Designing a minibinder against a PsbP C-terminal domain-containing protein

The target is a PsbP C-terminal domain-containing protein from Mesangiospermae.

Target sequence: MESFGKVEEFAETLVSGLDRSWQRPAGVAAKLISCKSSNGFYNIEYTLQKPGESCRHIFSKIGMANNGYYNRLFTVTGQFMEEETDKYSSSVQKTVSSFKFT

Starting binder sequence: MEEEEEPPPAYITIFIYDEETGIITQIIIILTPKGKLKIKIKKSKRKLDPELLLEMAAPPDVPEEELQ

The two are predicted to dock like this:
Amino acid sequence: MESFGKVEEFAETLVSGLDRSWQRPAGVAAKLISCKSSNGFYNIEYTLQKPGESCRHIFSKIGMANNGYYNRLFTVTGQFMEEETDKYSSSVQKTVSSFKFT
Amino acid sequence: MEEEEEPPPAYITIFIYDEETGIITQIIIILTPKGKLKIKIKKSKRKLDPELLLEMAAPPDVPEEELQ
């Protein structure tokens, strides 16, 4: 993942590319919650909220493996509505975090 | 129709891009509160570029009809 720069810069690029809260009328609001680089993966947590709708919570795990010649790129993204956090957050986060290269 | 509201689903989206073959595999898993599991798999061929990574990291739009 080092080839994609710092995880903070990657995360801000992703969230900024999604954010439309500056428009009039306002579009979807994207907010970065956290980001972490760990075990060769970027782990990014953010929210998306359309005006007048419930907020979506997103966990994304991004990784790349290389066999000496070619890359294999993985993303695992889980999403759920914030109001359903108690129901889904643990399962979604566990599923997303379980992805690993060997 | 108006008696029971189904809570919003959760989504897990997996993208796998293999640079050797240029094949991207997209797996979308939709889980409803009632335990309904819907899995959709798409494969396509695509060149690695910076936009691909951002598209793979962003949540996909899921057609509402796939939530039934």

All structures and binding changes described here are computed predictions, not measurements.

I12N/T13R/E19Y renders the binder far less potent in prediction than the starting design, which serves as the reference. In the reference, binder I12 packs against target V92 and T95, binder T13 pairs its backbone with target T77, and binder E19 hydrogen-bonds to target N71. The variant cannot be placed on the target with confidence, so its contacts are unknown. A polar asparagine in place of a packed isoleucine is a plausible cause, but the three substitutions cannot be separated.

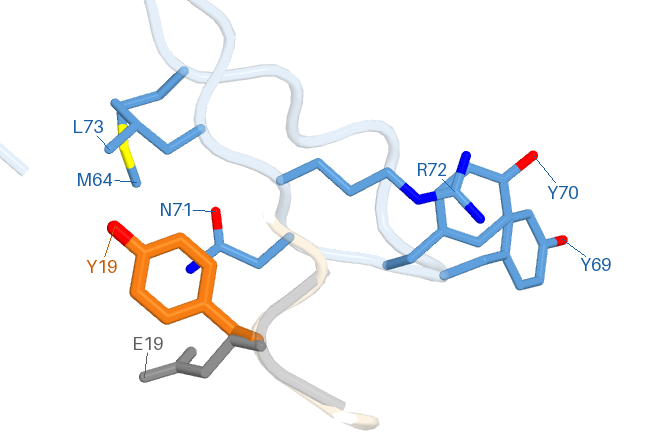
E19Y is shown with target M64, Y69, Y70, N71, R72 and L73, with the old side chain in gray, the new one in orange and the target's residues in blue. Dashes in these pictures mark polar contacts in a single prediction; the text counts only contacts that most of the models share.

Swap in Y11F/Y17W/P59A and the predicted binding stays about level with the reference. Binder F11 and W17 keep the backbone hydrogen bonds and packing that the tyrosines make with target Q79 and L73, respectively. Binder A59 gives up the proline's packing on target Y46 and L48, but its backbone hydrogen-bonds to Y46 and it packs on target I58. Binder D61 also gains a salt bridge to target K50. These gains and losses may offset each other.

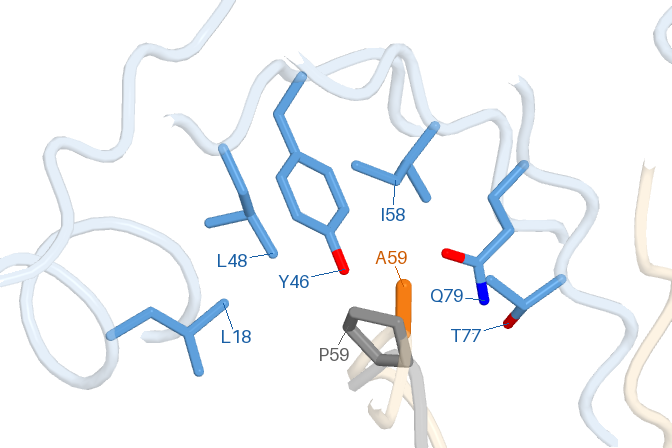
P59A is shown with target L18, Y46, L48, I58, T77 and Q79.

For Y11F/E20R/P59A, the computed affinity shows no real departure from the reference. Binder F11, A59 and D61 behave as in the previous variant. Binder R20 packs on target Y70 just as the glutamate does, while binder D18 replaces E19 against that ring. Position 20 reverses its charge and keeps its contact, which suggests that the long side chain matters more than the charge at its tip.

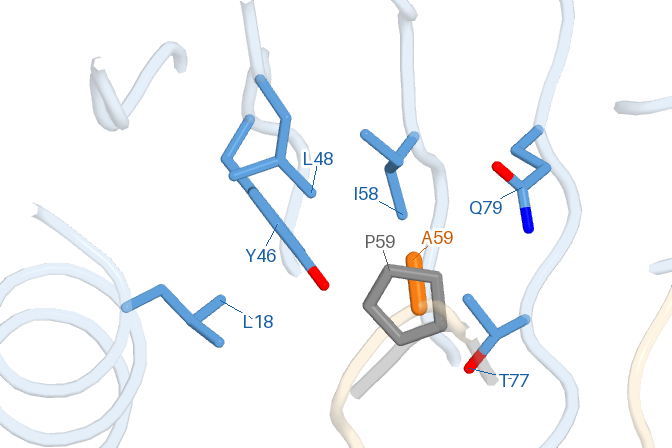
P59A is shown among target L18, Y46, L48, I58, T77 and Q79.

The binder with L54I is predicted to be comparable to the reference. This position lies in the binder's helix, where leucine packs on target L14. Isoleucine packs on target L18 instead, exchanging one hydrophobic contact for another.

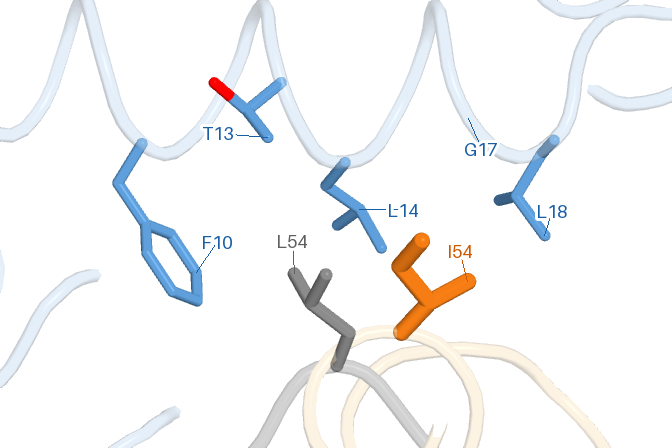
L54I is shown with target F10, T13, L14, G17 and L18.

P8M/E19F/P33Y leaves the modelled potency essentially unchanged. Binder M8 keeps the packing on target M81 and loses that on E84, while binder Y33 packs on target K87; both make backbone hydrogen bonds to target Y88. Binder F19 retains its backbone pairing with target N71 and trades the glutamate's other hydrogen bonds for packing on target M64, N71, R72 and L73. Binder E20 leaves target Y70. An aromatic ring can thus be accommodated at position 19, at least in this combination.

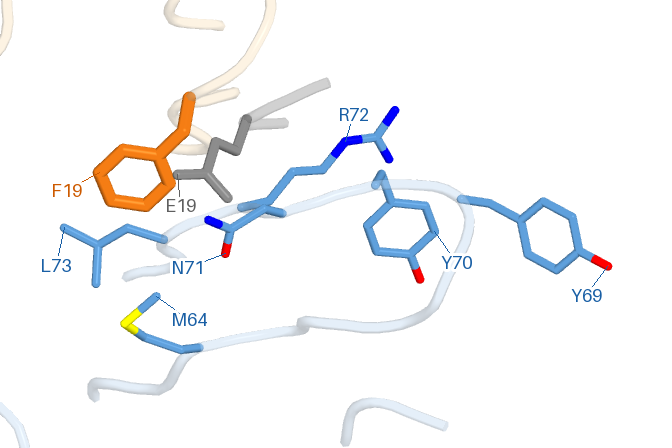
E19F is shown with target M64, Y69, Y70, N71, R72 and L73.

Introduce L54K and the binder is expected to bind much like the reference. The leucine's packing on target L14 disappears, and the lysine finds no lasting partner. Together with L54I, this suggests that position 54 contributes little, perhaps because it is exposed enough for a lysine to reach solvent.

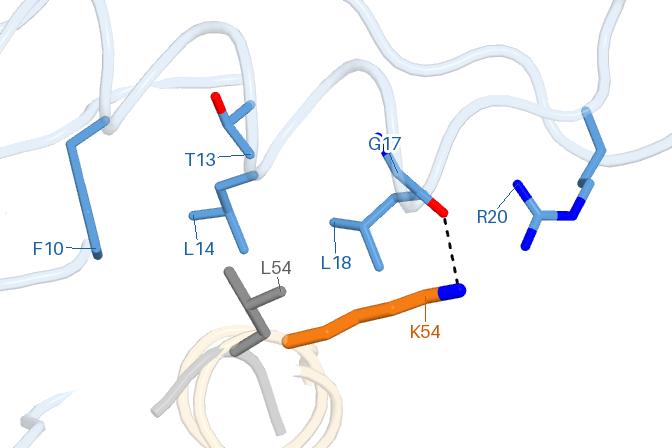
L54K is shown with target F10, T13, L14, G17, L18 and R20.

For P60Q, the predicted affinity is an improvement over the reference. In the loop after the binder's helix, P60 only grazes target Q79, whereas Q60 forms a backbone hydrogen bond to it. Binder L52 and L53 also gain packing on target L73 and I62, respectively. Proline has no amide hydrogen and restricts the backbone, so replacing it probably lets the loop reach Q79 and the helix settle more closely. This variant becomes the reference.

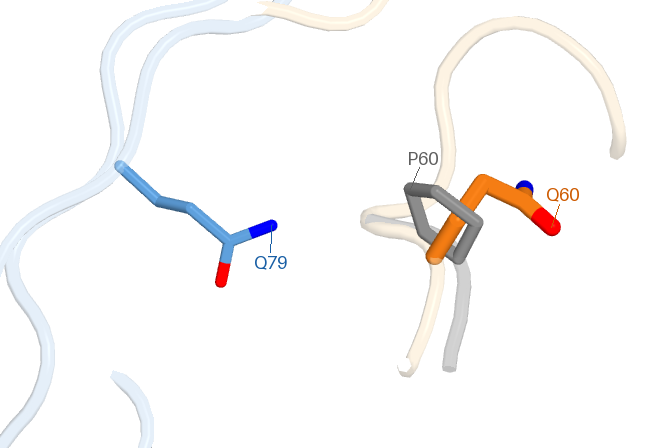
P60Q is shown with target Q79.

The binder with F15N is a predicted match for the new reference. Position 15 lies in the binder's first strand and pairs with target T75 through its backbone. Asparagine keeps that pairing and adds a hydrogen bond to T75, while binder M56 loses its packing on target F74. The phenyl ring appears dispensable, and the substitution is not carried forward.

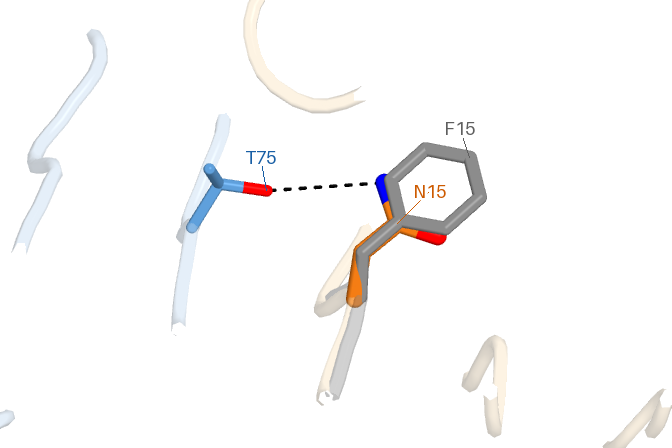
F15N is shown with target T75.

Y11F/P59A/E64P makes the binder less potent in prediction. Binder F11 keeps its contacts with target Q79, and position 64 has no stable contact before or after. Binder P59 packs on target L18, Y46, L48 and I58, but A59 here packs on T77 instead, without the bond to Y46 seen earlier. Although binder A57 and A58 gain contacts, binder Y17 and L52 lose their packing on target L73, and binder L53 loses target F10. The loop and helix seem to have shifted, but the responsible substitution is not isolated.

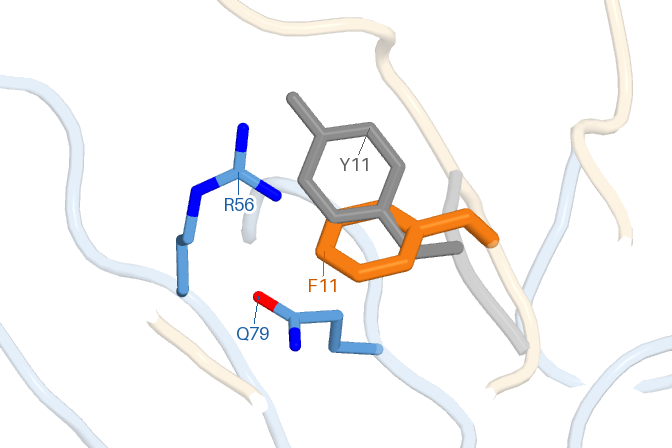
Y11F is shown with target R56 and Q79.

With Y11F/T13I/F15N swapped in, the binder is modelled to bind about as well as the reference. Binder positions 11, 13 and 15 still pair with target Q79, T77 and T75, and N15 again adds a hydrogen bond to T75. These alternating residues share one face of the strand. Their tolerance probably reflects the fact that strand pairing uses main-chain atoms.

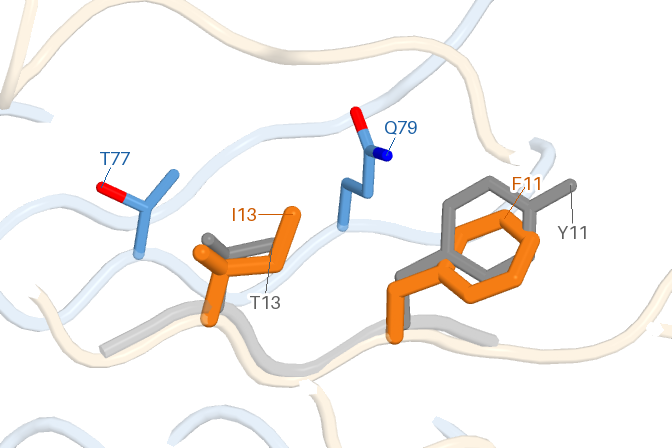
Y11F and T13I are shown with target T77 and Q79.

The affinity computed for P9A/T13I/F15N is close to that of the reference. Binder I13 and N15 preserve the pairing with target T77 and T75. Just before the strand, binder P9 brushes target Y88, whereas A9 brushes target Q79, F80 and M81. Neither makes a substantial contact, consistent with the lack of change.

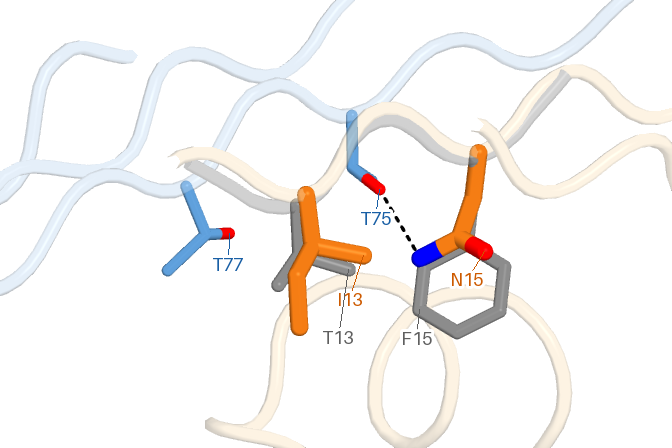
F15N and T13I are shown with target T75 and T77.

A binder carrying Y11W/Y17W/E20R is predicted to be on a par with the reference. Both tryptophans keep the tyrosines' contacts, and W11 also reaches target R56. Binder R20 still packs on target Y70 but sits near the like charge of target R72, and binder L53 loses its packing on target L73. Any benefit from the larger rings may be cancelled by these costs.

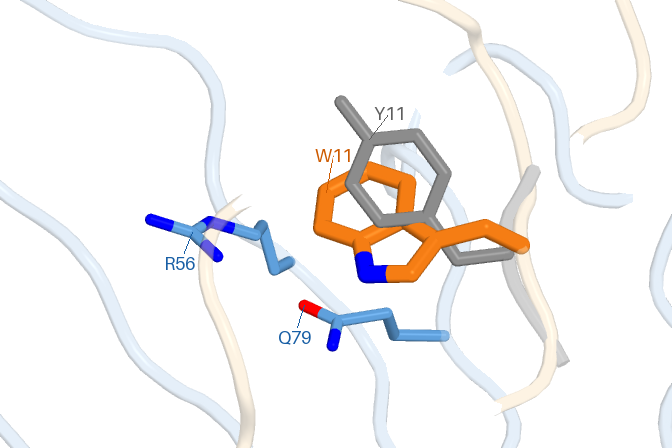
Y11W is shown with target R56 and Q79.

I12A/E19A/E20V renders the binder far less potent, according to the prediction. Binder I12 packs on target T95, which alanine scarcely reaches. Binder A19 keeps only its backbone pairing with target N71, and neither it nor V20 packs on target Y70. Farther away, binder L52 and L53 lose target L73, and binder Q60 loses its bond to target Q79. Smaller side chains at both ends of the strand appear to loosen the wider interface. As with I12N/T13R/E19Y, positions 12 and 19 change together, so neither can be blamed alone.

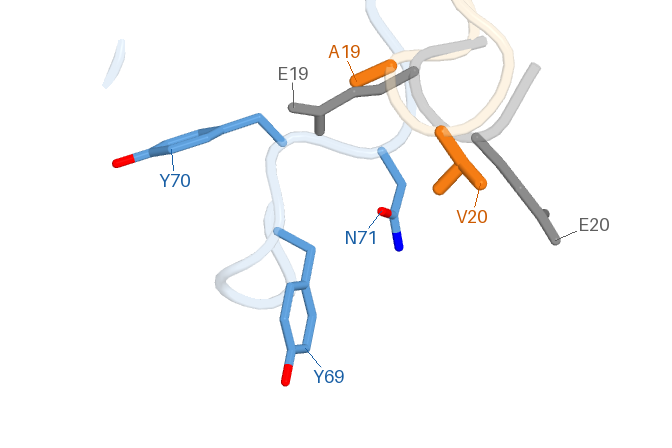
E19A and E20V are shown with target Y69, Y70 and N71.

Swap in P33E and the expected binding remains about the same. Binder P33 makes only glancing contact with target K87 and Y88. The glutamate lies near the like charge of target E84 without evident cost, perhaps because solvent screens the charges at this edge of the interface.

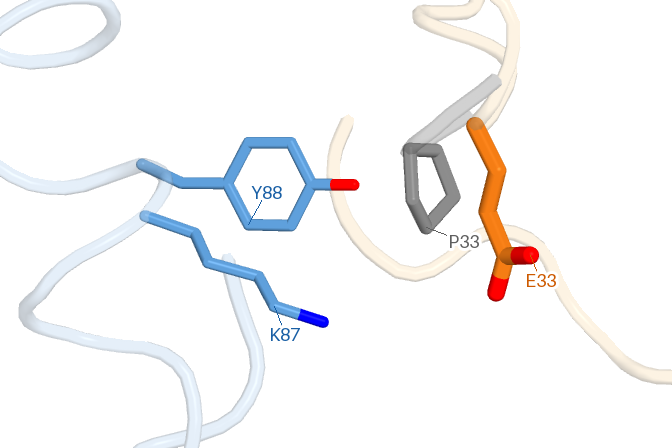
P33E is shown with target K87 and Y88.

For P9Y/Y17H/L48F, the modelled affinity does not depart appreciably from the reference. Binder Y9, like the proline, touches the target only lightly. Binder H17 keeps its backbone pairing with target L73 but loses the tyrosine's packing there, while binder F48 packs on target F4 and L73, filling space that the leucine hardly reaches. Binder P8, E19 and L52 each lose a contact as well. The new ring may compensate for these losses.

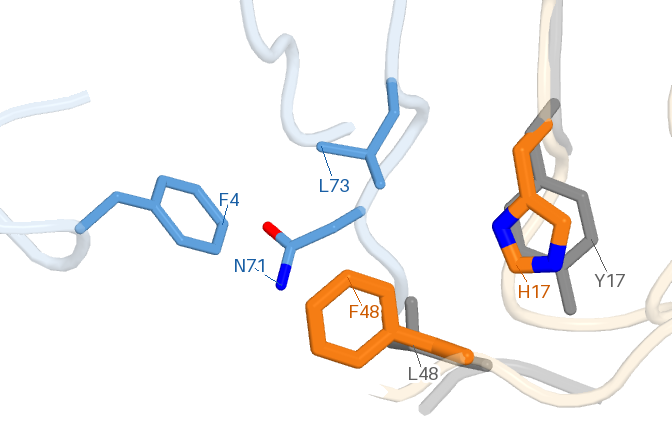
Y17H and L48F are shown with target F4, N71 and L73.

The binder with P7Q/Y11F/T13I is predicted to be stronger than the reference. Binder F11 and I13 keep their pairing with target Q79 and T77. Binder Q7 gives up the proline's packing on target E84, and binder P8 loses its packing on target M81. In return, binder P9 pairs its backbone with M81 and packs on target Y88, and binder I12 gains packing on target G78. The strand pairing thus extends farther. Since Y11F/T13I/F15N brings no predicted gain, P7Q may be what frees the chain, though it is not tested alone. All three substitutions enter the reference.

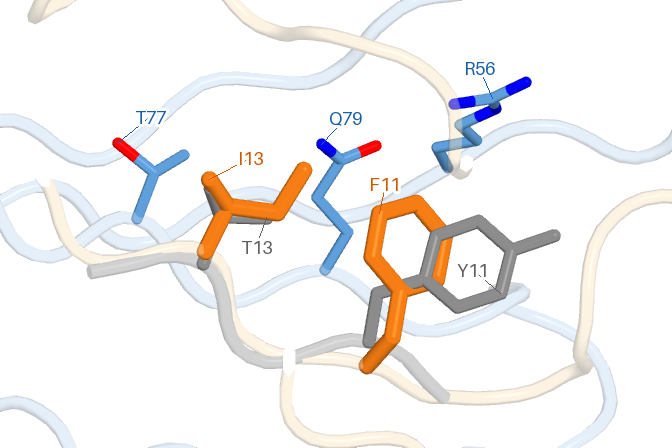
Y11F and T13I are shown with target R56, T77 and Q79.

F15N/L48F/P59A makes the binder more potent in prediction. Binder N15 keeps the backbone pairing with target T75, and binder F48 turns a marginal contact with target L73 into packing. Binder A59 loses target L18 and L48 but still packs on target Y46 and I58, and adds a backbone hydrogen bond to Y46. Binder D18 loses a salt bridge to target R72. The new packing and hydrogen bond plausibly outweigh the losses. Each substitution also occurs in earlier variants with no predicted gain, so the benefit seems to depend on context. This variant becomes the reference.

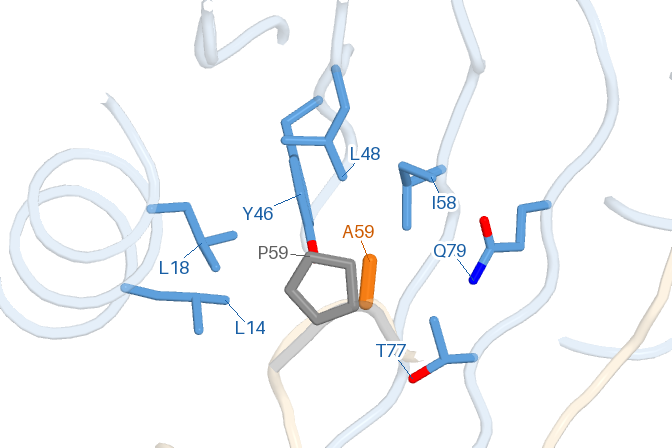
P59A is shown with target L14, L18, Y46, L48, I58, T77 and Q79.

Place P33E in this reference and the predicted binding is again much the same. Proline and glutamate both merely skim target Y88, supporting the view that binder position 33 is peripheral.

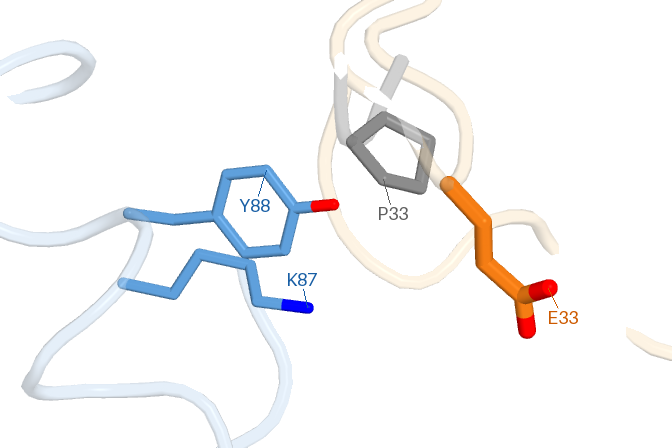
P33E is shown beside target K87 and Y88.

For N15T, the computed affinity stays about level with the reference. Threonine preserves the backbone pairing with target T75, and the neighboring binder I16 gains packing on target R72. Phenylalanine, asparagine and threonine all support the pairing, so the side chain at position 15 appears to matter little. The reference keeps N15.

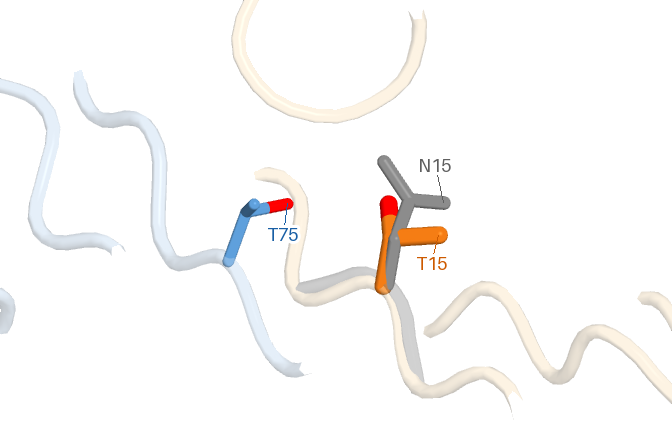
N15T is shown with target T75.

The best design overall carries P7Q/Y11F/T13I/F15N/L48F/P59A/P60Q. It has a confidently modelled interface and is predicted to bind far better than the starting design.

Final binder sequence: MEEEEEQPPAFIIINIYDEETGIITQIIIILTPKGKLKIKIKKSKRKFDPELLLEMAAAQDVPEEELQ

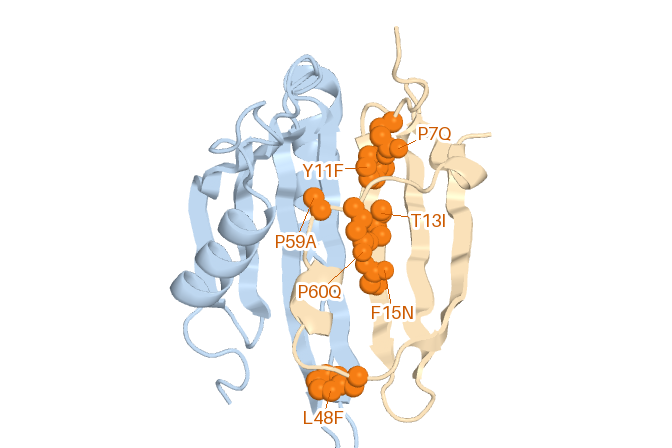
The whole final complex is shown with the target in pale blue, the binder in pale orange and the side chains that differ from the start as orange spheres.

For this target, the predictions favor a binder strand that pairs, through positions 9, 11, 13, 15, 17 and 19, with target M81, Q79, T77, T75, L73 and N71. Side chains here have some latitude: aromatic rings suit 11 and 17, threonine or isoleucine suits 13, and 15 can be aromatic or small and polar. On the strand's other face, the best design places isoleucines at 12, 14 and 16 against target G78, T95, V76, F99 and F74, although 14 and 16 are never varied. Long side chains at binder 19 and 20 cover target Y70 and N71.

The predictions also favor hydrophobic side chains at binder 48, 52, 53, 56 and 57, which together cover target L73, F4, F10, L14 and I62. In the following loop, they favor glutamine over proline at 60 and, in the right context, alanine at 59, allowing backbone hydrogen bonds to target Q79 and Y46. Binder D61 sits alongside, forming salt bridges with target K50 and R56. Binder positions 33 and 54 are permissive. The changes to avoid are a small or polar residue at 12 combined with replacement of E19, and combinations that pull the helix and loop off their hydrophobic contacts.